An aspartate flanked by glutamates sits on a helix of this acylphosphatase from Actinomycetota, in the middle of the surface facing our nanobody. The binding effects described here, like the structures, come from calculation rather than measurement and may be mistaken.

The target sequence is: MSDSATGPAGSTTAVRLVVRGDVQGVGYRAAAGSRAQELGLVGWVRNEADGTVALHVEGPPEAVDEMVAWSRQGPSSASVEGVDEREAEPHGPSAFDVRA

The starting nanobody is: QVQLVESGGGLVQAEGSLRLSCLVSGDDFELYAAGWYRQAPGKQREFVARIRGTGSTTYADSVRGRFTISKDNSKKTLYLQMGSLQPEDTAVYYCRLVTYRSYWGQGTQVTVSS

A model of the two together, with the target as the first chain:
């Protein structure tokens, strides 16, 4: 099902996500890294000092949409109360980096 | 369970306009990406337009400038305004909602006569 639809060829989109809830110390970042790799996405995920988890996600638009949807659920050990999404500039990292 | 029901299709003359609607049942419609796809006889289903939770829109090159995707979160309805229709736009049009899985409607037929 990947690129079978006739969408913009070679397009890349990027989003910034801030995940709120009981989301630190529960395996969220590792799960996000695994999901991003499954979807072929690049970017990063990190914990924030205010208790949230931030992500930068870039890649094909349909894969990004799937990652955004996933972020609102997260792993079963997390309790996501909300996700703030905004557009971001793609910067072309080579991998998805799970940060501290 | 999410269900999607398209409406608004029909027969229209070339250069005419139609507005498709997709009523979405279920929670959190406004948070997820939604879009329209179409399938002409004998062809694969193709992407038409997408709107994300942020409101950002993307269009296939073949419809850019002629079609407009929008949504009304209070009515849980996705729209496709189709203008300057051509016979090549004849297809079954499907709406899609992307949660942790994809949901599809049953489709609505659009036929553009020359």
């Amino acid at each position: 099902m990947s690129d079978s639809a006739t969408g913009p060829a070679g397009s890349t989109t990027a989003v910034r996500l801030v995940v709120r809830g009981d989301v630190q110390g529960v395996g969220y970042r590792a799960a996000a890294g695994s999901r991003a790799q499954e979807l072929g996405l690049v970017g990063w995920v990190r914990n924030e000092a205010d208790g949230t988890v931030a992500l930068h996600v870039e890649g094909p638009p349909e894969a990004v949409d799937e990652m955004v949807a996933w972020s609102r659920q997260g792993p079963s050990s997390a309790s996501v109360e909300g996700v703030d999404e905004r557009e971001a500039e793609p910067h072309g990292p080579s991998a998805f980096d799970v940060r501290a | 369970q999410v269900q999607l029901v398209e409406s608004g299709g029909g027969l229209v003359q070339a250069e005419g306009s139609l507005r498709l609607s997709c009523l979405v049942s279920g929670d959190d419609f406004e948070l997820y990406a939604a879009g329209w796809y179409r399938q002409a006889p004998g062809k694969q289903r193709e992407f038409v337009a997408r709107i994300r939770g942020t409101g950002s829109t993307t269009y296939a090159d073949s419809v850019r400038g002629r079609f407009t995707i929008s949504k009304d979160n209070s009515k849980k309805t996705l729209y496709l305004q189709m203008g300057s229709l051509q016979p090549e736009d004849t297809a079954v049009y499907y709406c899609r909602l992307v949660t942790y899985r994809s949901y599809w409607g049953q489709g609505t037929q659009v036929t553009v006569s020359s």

Numbering is sequential along each chain, with no antibody scheme. The aspartate is target D65, on a helical face running from P61 to Q73, near strand residues T13 and E85 to E87. Each mutant is built on, and compared with, the best design so far, the incumbent.

## A33Y

Binder A33, in CDR1, rests against target D65. Swap in tyrosine and the nanobody ends up a far weaker predicted binder. It has no reliable placement on the target, probably because the ring cannot fit where a methyl group sat.

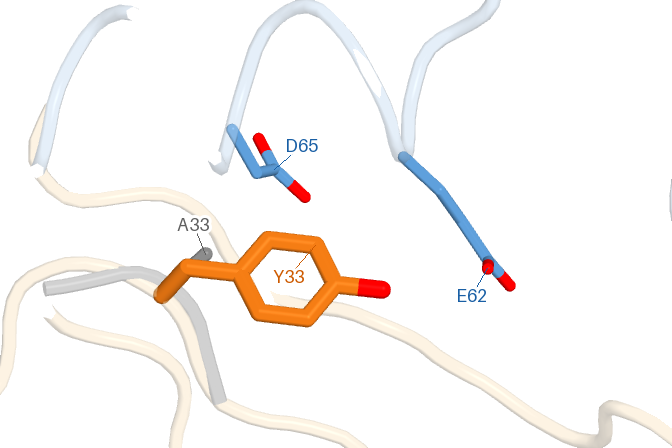
A33Y is overlaid on the earlier pose near target E62 and D65, with the old side chain gray, the new one orange and target residues blue. These views use one predicted model apiece and draw its polar contacts as dashes; only those that persist from model to model count as bonds in the text.

## T54K and Y100K

Binder T54, in CDR2, lies against target E85, while Y100, in CDR3, grazes target A69 and Q73. Making both lysine hurts predicted binding. No dependable pose emerges and neither mutation can be singled out, but adding positive charge evidently need not help on an acidic surface.

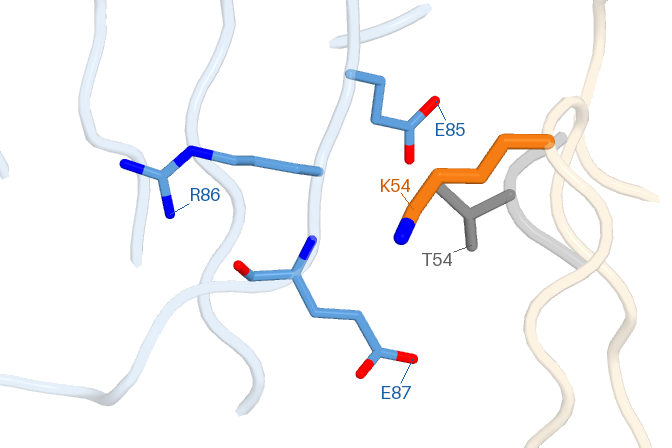
T54K is shown with target E85, R86 and E87.

## Y32E

Binder Y32, in CDR1, lies across target A69 and R72. The calculations indicate that glutamate here strongly disfavors the complex. The arrangement becomes uncertain; a carboxylate might pair with R72, but presumably cannot replace the ring's broad packing surface.

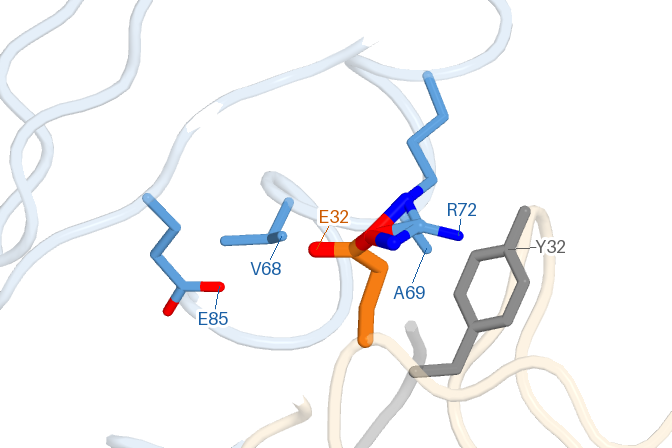
Y32E is shown with target V68, A69, R72 and E85.

## R50A and S56N

In CDR2, binder R50 leans on target P61 and forms salt bridges with E62 and D65, while S56 hydrogen-bonds to target E87. With alanine and asparagine in their places, the nanobody is expected to bind more weakly. It finds no convincing pose. Losing the salt bridges is the obvious suspect, though the asparagine may contribute.

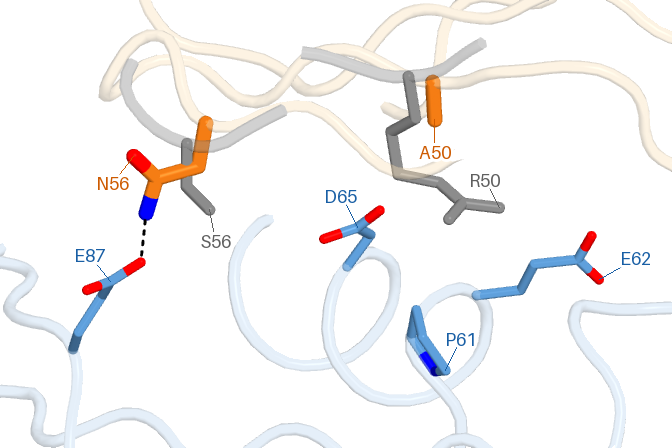
R50A and S56N are shown with target P61, E62, D65 and E87.

## T58D

Binder T58, in CDR2, only brushes target P8. Aspartate here helps predicted binding, and this mutant becomes the incumbent. D58 just reaches target P61, too light a contact to explain the gain.

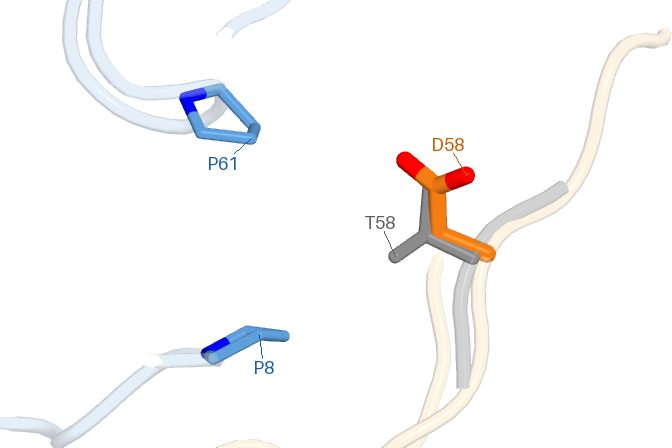
T58D is shown with target P8 and P61.

## R52D

In the incumbent, binder R52 of CDR2 forms a salt bridge with target D65. Mutating it to aspartate is computed to disfavor the complex heavily. No trustworthy pose remains, most likely because the charge reversal trades attraction to D65 for repulsion.

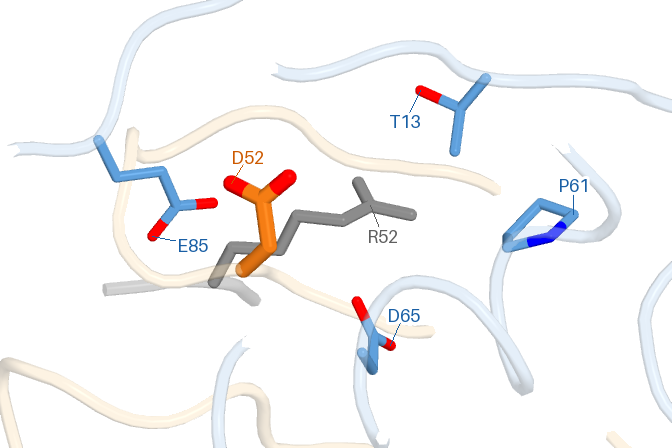
R52D is shown with target T13, P61, D65 and E85.

## R96Y and T99A

In CDR3, binder R96 pairs with target E62 and E66, and T99 skims target A69. Put in tyrosine and alanine, and we get a weaker predicted binder. A99 still skims A69, but Y96 holds no lasting contact. Binder Y37 also loses its packing on E62, and R50 its salt bridge to D65. The missing arginine is the likelier cause, although the pair is not separated.

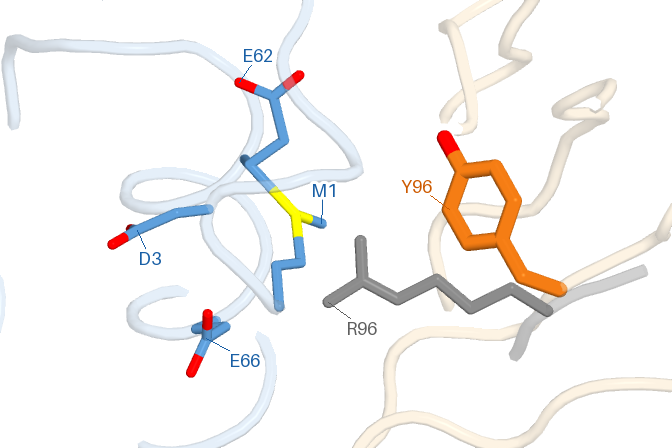
R96Y is shown with target M1, D3, E62 and E66.

## Y32V

Binder Y32 still covers target A69 and R72. Valine here badly hurts modelled binding, and the pose is unresolved. Since glutamate also costs heavily, I infer that the ring's size and flat face matter, and that hydrophobicity alone is insufficient.

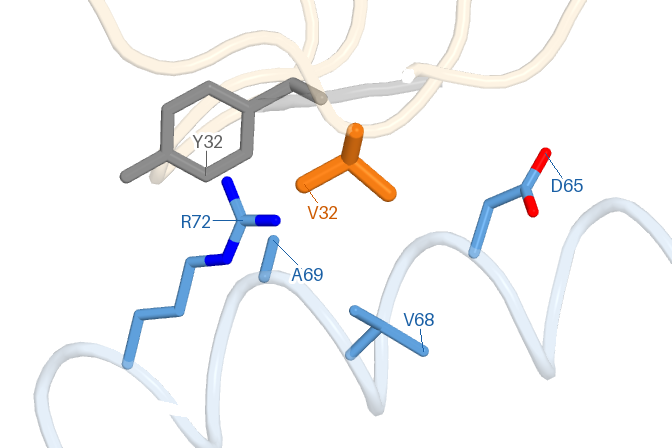
Y32V is shown with target D65, V68, A69 and R72.

## T99S and R101G

Binder T99 lightly touches target A69, and R101, also in CDR3, has no persistent partner. The calculations find serine and glycine here about neutral for the complex, so the incumbent stays. S99 keeps the light touch and G101 makes no regular contact, suggesting both positions are peripheral.

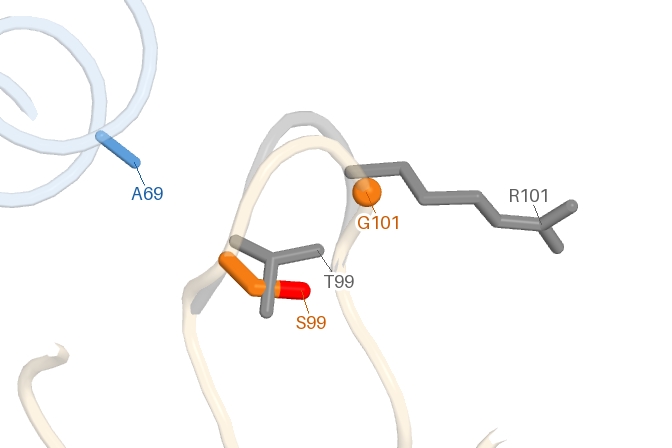
T99S and R101G are shown with target A69.

## L31M and A33D

In CDR1, binder L31 rests on target R72, and A33 on target D65. Swap in methionine and aspartate and the nanobody is predicted to bind far more weakly. Its placement is unreliable. A larger, negative side chain against D65 looks the likelier problem, but methionine is not tested alone.

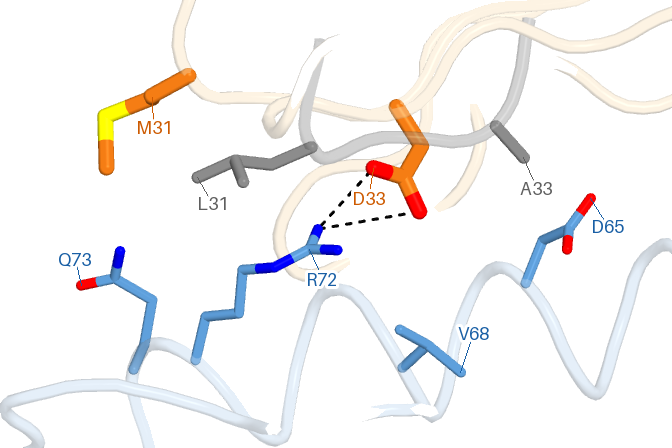
A33D and L31M are shown with target D65, V68, R72 and Q73.

## G53A

Binder G53, in CDR2, makes no sustained contact with the target. Alanine neither helps nor hurts predicted binding appreciably, and is not kept. It grazes target E85, while framework Y37 of the binder loses its packing on target E62. Perhaps both changes are minor, or they cancel.

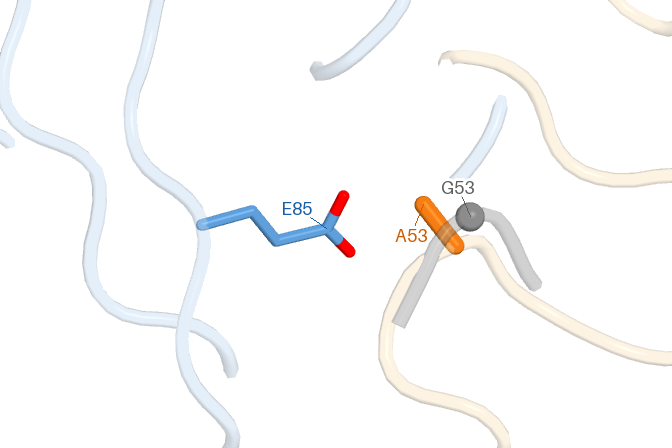
G53A is shown with target E85.

## Y100P

In the incumbent, binder Y100 sits against target Q73. The calculations indicate that proline favors the complex, and this mutant takes over, carrying T58D with it. P100 nestles against both A69 and Q73. Its compact ring may fit the helix better, and its restricted backbone may steady CDR3.

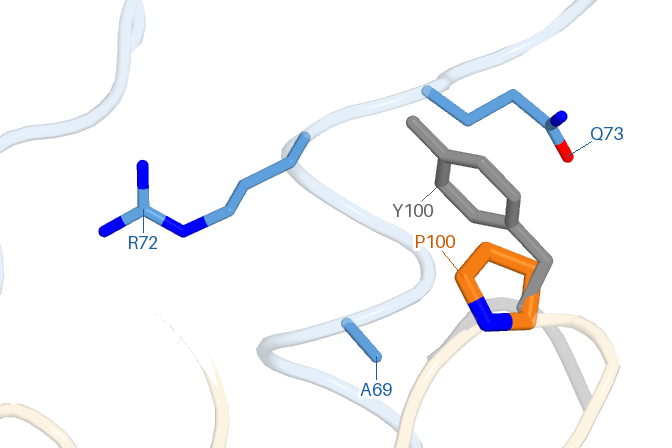
Y100P is shown with target A69, R72 and Q73.

## A33R

Binder A33 remains tucked against target D65. With arginine there, we have a much weaker predicted binder. No credible pose appears, despite the complementary charge. Aromatic, basic and (alongside L31M) acidic replacements all fare badly, which points to a lack of room.

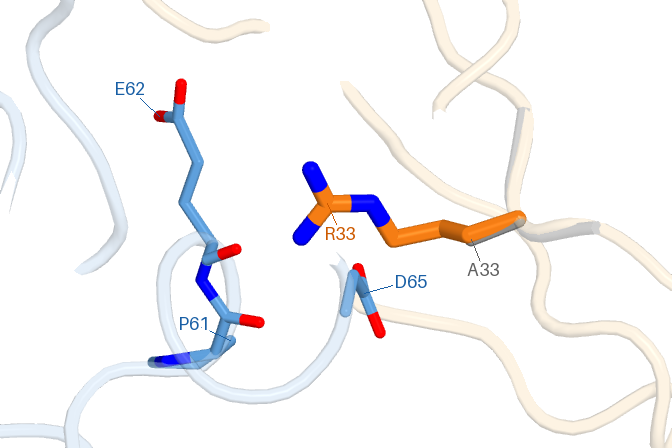
A33R is overlaid on the earlier pose near target P61, E62 and D65.

## A34S and S56A

Binder A34, in CDR1, has no stable target contact, while S56 hydrogen-bonds to target E87. Serine at 34 with alanine at 56 helps predicted binding, and both join the incumbent. S34 stays off the target and A56 packs against E87, which gains a salt bridge from binder R52 and a hydrogen bond from binder T54. Removing the hydroxyl may free E87 for these partners, though S34 could also act indirectly.

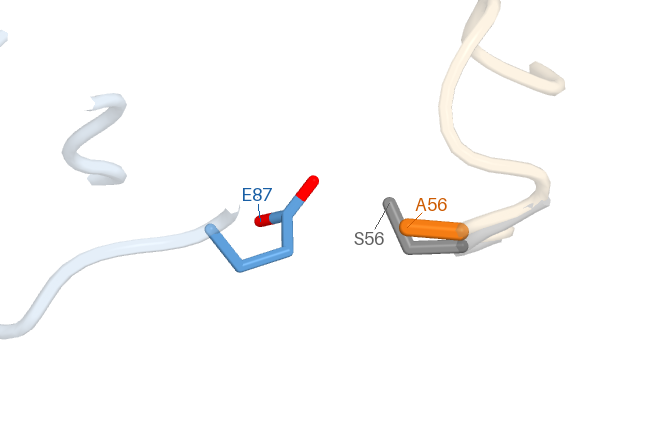
S56A is shown with target E87.

## T54S and R96G

Binder T54 now lies against target E85 and R86 and hydrogen-bonds to E87, while R96 bridges to target E62 and E66. Serine and glycine in their places are computed to disfavor the complex strongly. The nanobody shifts: S54 retains only E85, G96 has no lasting contact, and binder R52 loses its salt bridge to E87. Both the helix and strand attachments appear weakened, so I cannot apportion the damage.

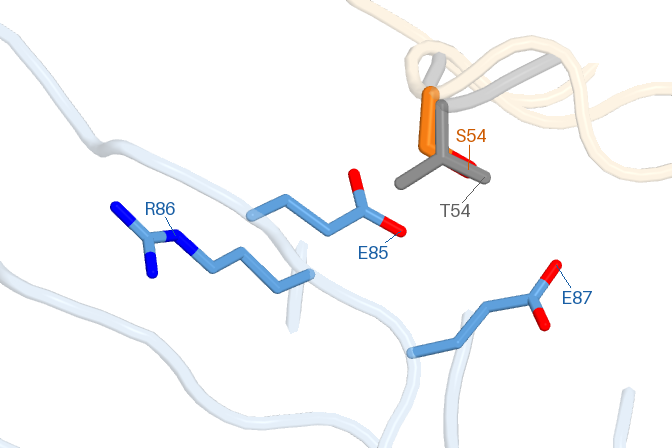
T54S is shown with target E85, R86 and E87.

## A56V

Binder A56 sits against target E87. Swap in valine and the nanobody is predicted to bind about as well as the incumbent, which stays. V56 makes the same contact, so the extra bulk seems to be accommodated without adding anything.

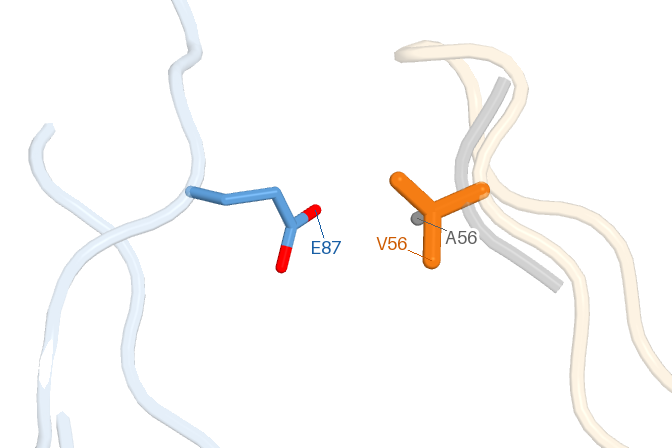
A56V is shown with target E87.

## The resulting design

The best design carries A34S, S56A, T58D and Y100P. It is predicted to bind far better than the starting nanobody, with moderate confidence in the modelled interface.

Its sequence is: QVQLVESGGGLVQAEGSLRLSCLVSGDDFELYASGWYRQAPGKQREFVARIRGTGATDYADSVRGRFTISKDNSKKTLYLQMGSLQPEDTAVYYCRLVTPRSYWGQGTQVTVSS

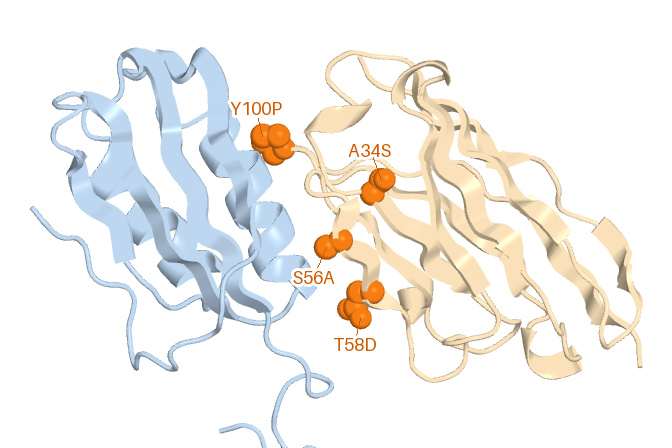
The whole final complex is shown with the target pale blue, the binder pale orange and side chains that differ from the start as orange spheres.

## What this target wants

The predictions favor well-placed arginines facing the target's carboxylates: binder R50 at D65, R52 at D65 and E87, and R96 at E62 and E66. Only R52 is mutated alone, so the case for the others rests on contacts and paired mutations.

Along the target helix, they favor close packing, with a small alanine at binder 33 against D65, tyrosine at 32 over A69 and R72, and proline at 100 against A69 and Q73. Binder L31 on R72 and V98 on D65 and E66 complete this surface, though neither is tested individually.

At the strand, the preferred arrangement has binder T54 hydrogen-bonding to target E87 and a small nonpolar residue, alanine or valine, at 56, seen only together with S34. Aspartate is favored at binder 58 for reasons the contacts leave open, and positions 53, 99 and 101 tolerate the changes G53A and T99S with R101G.

The predictions argue against enlarging binder 33, removing the ring at 32, reversing the charge at 52 or giving up the other interface arginines. They also caution against adding positive residues merely because the site is acidic, since a charge seems useful only where it has room and can reach its partner.